# Reading a minibinder's interface with a Bipolaris Ecp2-like protein

A loop leucine stands out at this site on the Ecp2 effector protein-like domain-containing protein from Bipolaris, offering a hydrophobic knob for a binder's helices to gather around. Our starting design is a helical minibinder of 89 residues. None of these binders has been made or assayed, so all structures and outcomes are computed.

Target sequence: MRFSTPVIVASLAASAVAAPTSPAPRSMLEKRLNYCGATTFINNSSGGSPWIADCQTLFDRIAGDGSWFVEPQQKRIASWGTCEFGARTVNNVITTIGNEDVRDLTRDAIARFAWQGRVGASGIVDCGPQQNVKVWWGVYHT

Starting binder: NVFDAKAIIKNLDKALKNFLGQELIDYIEESDNPKLKRAYRRFKRKVKKLAKEIEKEGLSKKEKYRKFMKELFKLYEKMMDELREIEAQ

That leucine is the target's Leu29, next to Met28. The binder's fifth helix reaches from there across the target's Tyr35, Pro129 and Phe69 to Glu71, Val93 and Ile94. Each mutant is built from the current lead, the best binder so far, and compared with it.

## 1. Position 27

Would valine in place of Tyr27 be worth keeping? Not especially; predicted binding barely changes, and the lead stays. The tyrosine, in helix 3, lies against the target's Met28 and Leu29. The shorter valine reaches only Met28 and the binder shifts, so the ring seems dispensable here.

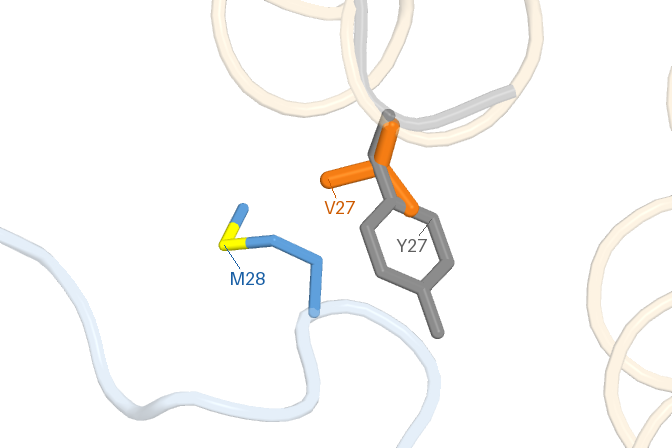
Valine (orange) in place of Tyr27 (gray) by the target's Met28 (blue), with the old binder overlaid on the new pose. Dashes in these pictures mark polar contacts in a single prediction; the text counts only contacts that most of the models share.

## 2. Positions 1, 66 and 84

How do histidine in place of Asn1, lysine in place of Arg66 and asparagine in place of Arg84 affect the favourability of binding? It is predicted to fall. In the lead, Asn1 only grazes the target, Arg66 pairs with its Glu71, and Arg84 hydrogen-bonds to its Leu29 backbone. Losing the arginines' reach may matter, but the mutant cannot be placed reliably.

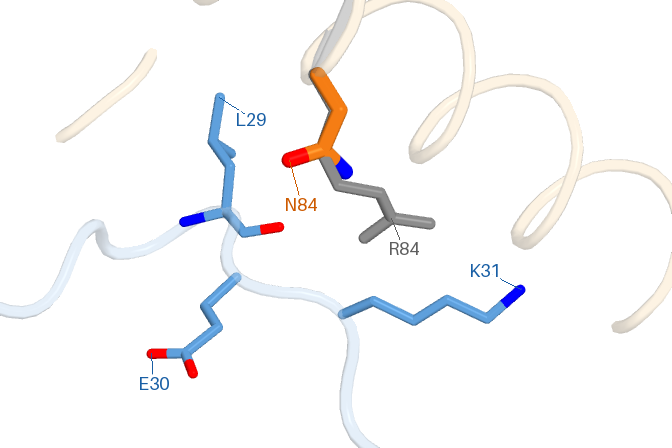
Asparagine in place of Arg84, overlaid on the earlier pose near the target's Leu29, Glu30 and Lys31.

## 3. Positions 24 and 65

With tyrosine in place of Leu24 and serine in place of Tyr65, is binding tighter or looser? Looser, by prediction, with no dependable pose. Leu24 rests on the target's Met28, while Tyr65 covers the target's Val93 and Ile94 and hydrogen-bonds to the latter's backbone. Serine is probably too short for that job, though added bulk at 24 could also contribute.

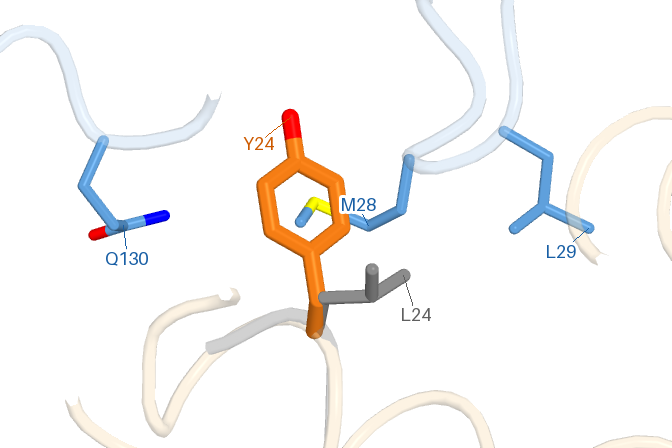
Tyrosine in place of Leu24, set on the earlier pose with the target's Met28, Leu29 and Gln130.

## 4. Positions 66, 73 and 84

Should we keep valine in place of Arg66, glutamate in place of Phe73 and aspartate in place of Arg84? No, predicted binding declines steeply, and the pose is uncertain. Phe73 nestles among the target's Phe69, Thr95, Thr96 and Pro129, where burying a charge would probably be costly. Both arginines disappear too, so blame cannot be assigned.

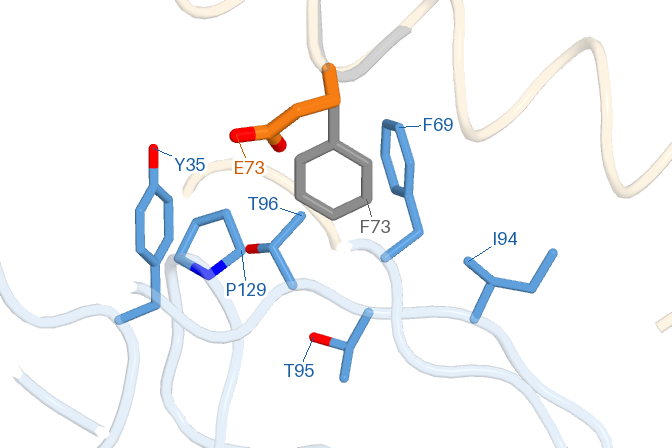
Glutamate in place of Phe73, overlaid on the earlier pose among the target's Phe69, Thr95, Thr96 and Pro129.

## 5. Position 20

What does methionine in place of Leu20 do to the favourability of binding? It goes up in the prediction, and this mutant becomes the current lead. Leu20, in helix 2, makes a backbone hydrogen bond to the target's Gln130, whereas methionine merely brushes that residue and Pro129. These contacts do not explain the gain.

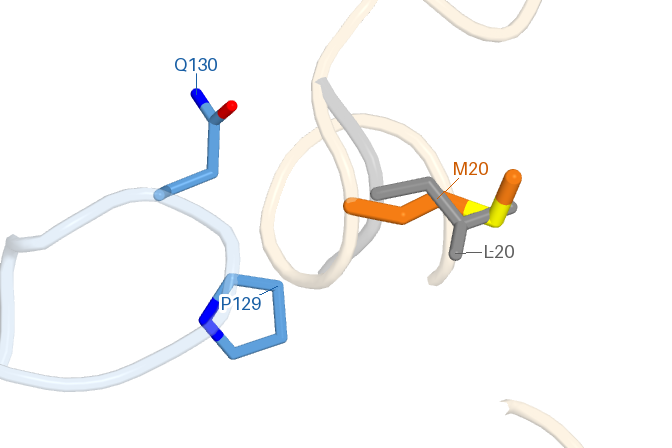
Methionine in place of Leu20 beside the target's Pro129 and Gln130.

## 6. Positions 21, 24 and 27

Do phenylalanine in place of Gly21, methionine in place of Leu24 and leucine in place of Tyr27 tighten or loosen binding? They loosen predicted binding greatly, leaving no trustworthy pose. Leu24 and Tyr27 both meet the target's Met28, while Gly21 skims its Gln130. Since position 27 tolerates valine, losing a flexible loop glycine is a plausible but unproven cause.

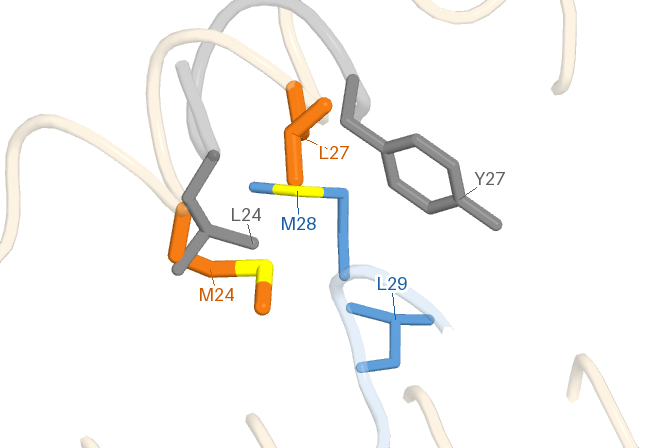
Leucine in place of Tyr27 and methionine in place of Leu24, set on the earlier pose by the target's Met28 and Leu29.

## 7. Positions 73 and 74

Are isoleucines in place of Phe73 and Lys74 worth adopting? Not especially; modelled binding is about the same, so neither is carried forward. Ile73 keeps the target's Phe69 and Thr95 but trades Thr96 and Pro129 for Ile94. Ile74 adds a contact with that same Phe69. Position 73 may accept another hydrophobic shape, although its neighbour could be compensating.

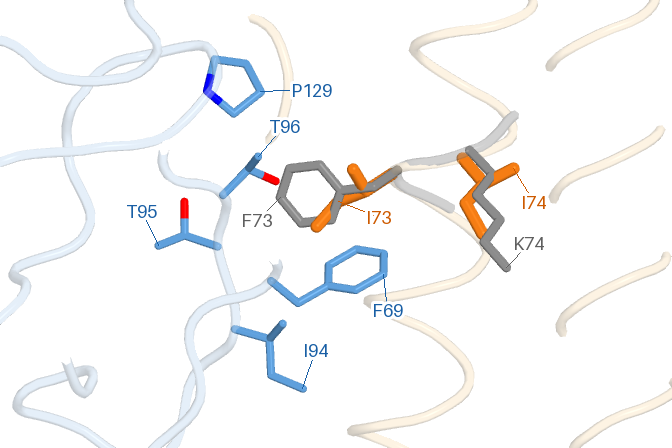
Isoleucines in place of Phe73 and Lys74, with the target's Phe69, Ile94, Thr95, Thr96 and Pro129.

## 8. Positions 18, 76 and 87

How does binding respond to serine in place of Asn18, phenylalanine in place of Tyr76 and glutamine in place of Glu87? Its computed favourability drops. Position 18 stays at the fringe, 76 still meets the target's Pro129, and 87 still meets its Leu29. The binder's Tyr27 even gains contact with the target's Pro25, leaving the decline unexplained.

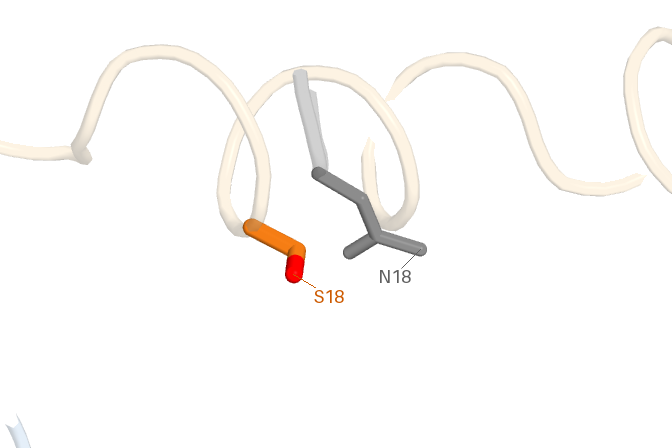
Serine in place of Asn18, with no target residue near enough to draw.

## 9. Positions 65 and 73

Is a mutant with tryptophan in place of Tyr65 and glutamate in place of Phe73 tighter or looser? Far looser, as modelled. The binder moves, and position 65 leaves the target's Val93 and Ile94 for Pro72 and Gln73. Glu73 retains the target's Phe69 and pairs with its Lys75, while the binder's Arg66 loses its salt bridge. The new charge pair apparently cannot repay what is lost.

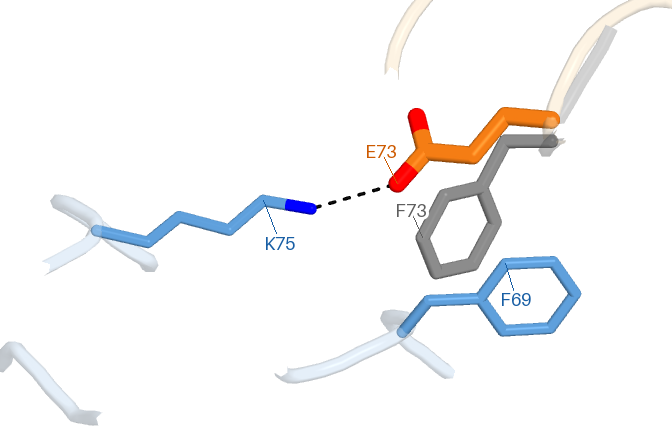
Glutamate in place of Phe73 by the target's Phe69 and Lys75, with the old binder overlaid on the new pose.

## 10. Positions 36 and 84

Would phenylalanine in place of Leu36 and tyrosine in place of Arg84 be worth keeping? Yes, predicted binding improves, and both join the current lead. Leu36, in helix 4, has no lasting contact, but the larger phenylalanine reaches the target's Leu29. Tyr84 gives up arginine's hydrogen bond while lying against the target's Leu29 and Glu30.

Elsewhere, the binder's Tyr76 gains packing with the target's Tyr35, its Glu77 a hydrogen bond to Ser67, and its Asp81 a salt bridge with Arg32. Enclosing the leucine in aromatic rings plausibly helps, though neither replacement can take sole credit.

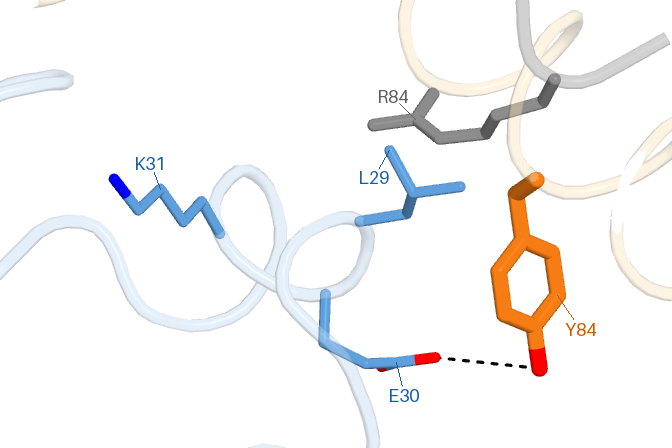
Tyrosine in place of Arg84 beside the target's Leu29, Glu30 and Lys31.

## 11. Positions 27 and 65

How is the favourability of binding affected by phenylalanine in place of Tyr27 and isoleucine in place of Tyr65? It is predicted to fall sharply. In a shifted pose, Phe27 keeps the target's Met28 and Leu29 and adds Pro25. Ile65 abandons the target's Val93 and Ile94 for Val7, and its side chain cannot hydrogen-bond, making it the likelier cause.

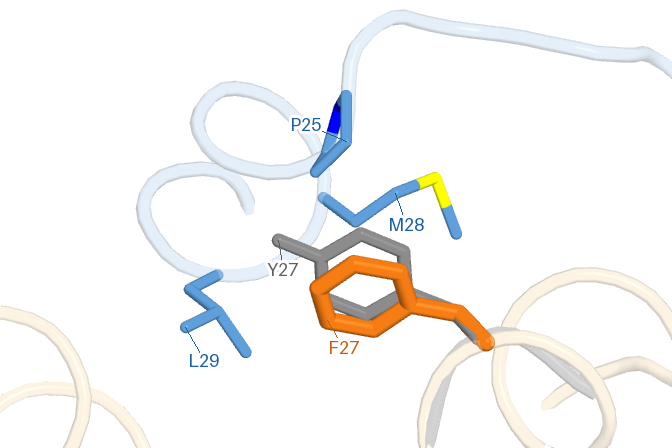
Phenylalanine in place of Tyr27 by the target's Pro25, Met28 and Leu29, with the old binder overlaid on the new pose.

## 12. Positions 66 and 81

Do glutamate in place of Arg66 and glycine in place of Asp81 give a tighter or looser binder? A looser one is predicted. Glu66 still touches the target's Ile94, but the salt bridges to the target's Glu71 and Arg32 both vanish. Lost charge pairing probably matters, and glycine may also weaken the helix.

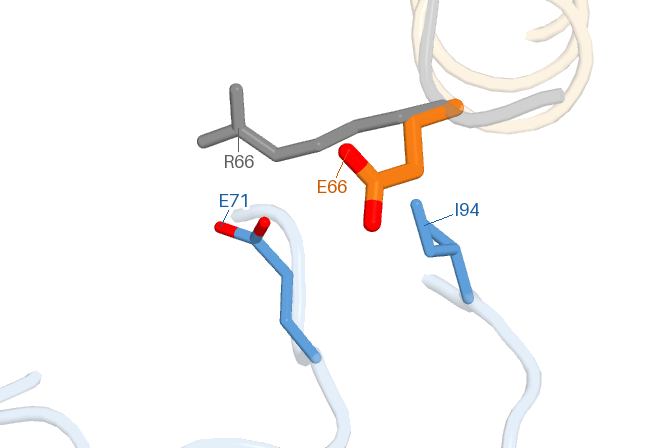
Glutamate in place of Arg66 near the target's Glu71 and Ile94.

## 13. Positions 19 and 81

Should we adopt aspartate in place of Phe19 and proline in place of Asp81? No, computed binding is much weaker, and no convincing pose emerges. In the lead, Phe19 covers the target's Pro129 and Asp81 pairs with its Arg32. Aspartate is a poor partner for a nonpolar ring, and proline tends to break helices, so either could be responsible.

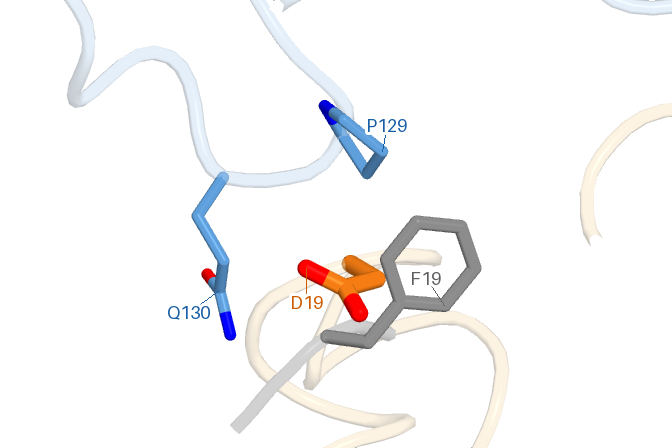
Aspartate in place of Phe19, with the target's Pro129 and Gln130.

## 14. Positions 23 and 65

What happens to binding with phenylalanine in place of Glu23 and valine in place of Tyr65? Its predicted favourability plunges, and the binder's placement is unresolved. Glu23 lies against the target's Met28 in the lead. Valine lacks the ring and hydroxyl that Tyr65 offers the target's Val93 and Ile94, a likely handicap, though the change at 23 may add to it.

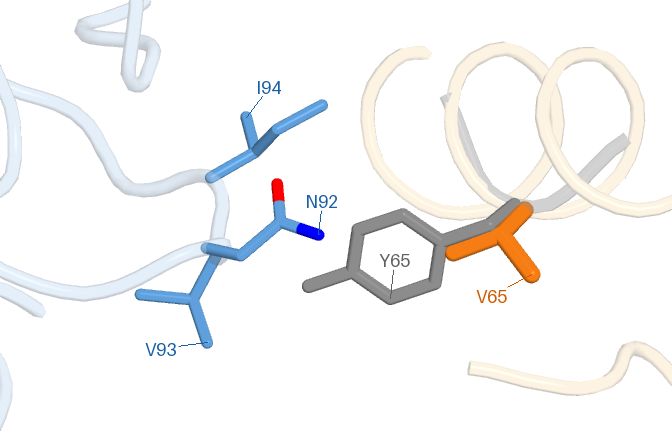
Valine in place of Tyr65, set on the earlier pose by the target's Asn92, Val93 and Ile94.

## 15. Positions 9, 74 and 88

With leucine in place of Ile9, isoleucine in place of Lys74 and lysine in place of Ala88, is binding tighter or looser? Tighter, by prediction, and all three enter the current lead. Positions 9 and 88 make no consistent target contact before or after. At 74, both side chains touch the target's Phe69, whose ring may prefer the nonpolar isoleucine. That remains tentative, since Ile74 paired with Ile73 brings no gain.

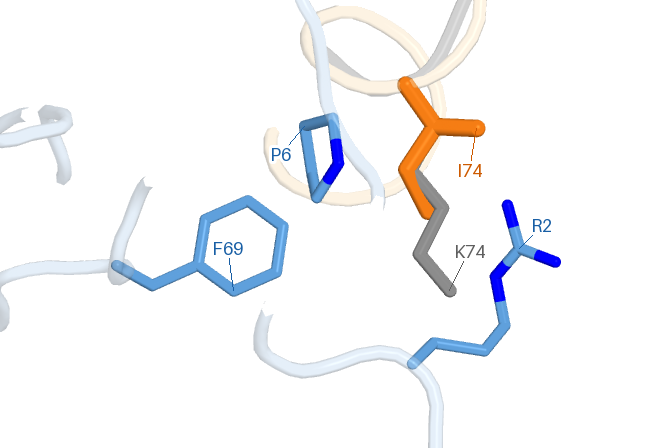
Isoleucine in place of Lys74 with the target's Arg2, Pro6 and Phe69, the old binder overlaid on the new pose.

## 16. Position 76

Would leucine in place of Tyr76 be worth keeping? No, predicted binding declines severely. Tyrosine spans the target's Tyr35 and Pro129, while leucine reaches only the proline. Farther away, the binder's Tyr65 loses its packing on the target's Val93 and its hydrogen bond to Ile94, suggesting that Tyr76 helps seat the whole helix.

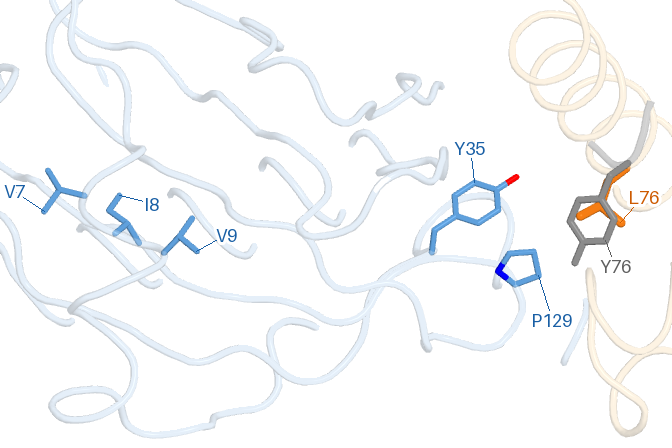
Leucine in place of Tyr76, with the target's Val7, Ile8, Val9, Tyr35 and Pro129.

## What this target wants from a binder

The best design is mutant 15, predicted to bind far better than the start and with a confidently modelled interface. It carries the replacements Leu9, Met20, Phe36, Ile74, Tyr84 and Lys88.

Final binder: NVFDAKAILKNLDKALKNFMGQELIDYIEESDNPKFKRAYRRFKRKVKKLAKEIEKEGLSKKEKYRKFMKELFILYEKMMDELYEIEKQ

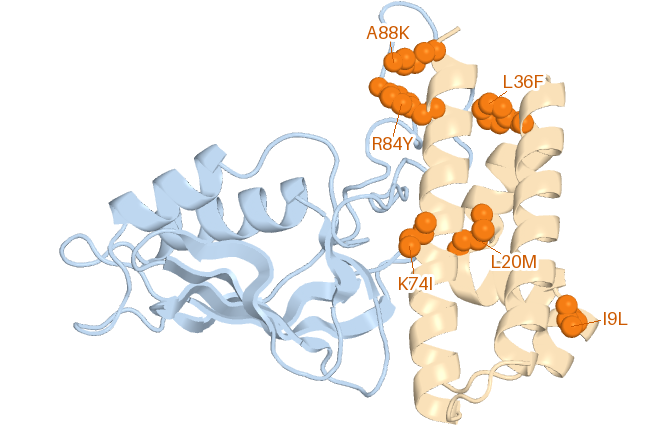
The final complex, with the target pale blue, the binder pale orange and side chains that differ from the start as orange spheres.

The predictions favor hydrophobic cover for the target's Leu29, with the binder's Phe36 and Tyr84 joining Met80 and Leu83; nearby position 27 tolerates a smaller side chain. They also favor nonpolar residues at binder positions 73 and 74 against the target's Phe69, and probably at 19 against its Pro129. Methionine is preferred at 20 for reasons the contacts leave open.

Along helix 5, the predictions favor tyrosine at 76, bridging the target's Tyr35 and Pro129, and at 65, bonding to its Ile94 backbone. Every mutant lacking Tyr65 fares worse, though each carries another change. Complementary polar groups complete this face: the binder's Arg66 and Lys70 meet the target's Glu71, its Asp81 meets Arg32, and its Glu77 meets Tyr35 and Ser67.

The predictions argue most directly against leucine at 76. Less certainly, because the replacements come in combination, they discourage acidic side chains at 19, 66 and 73, short polar ones at 84, and glycine or proline at 81 within the helix that carries most of the interface.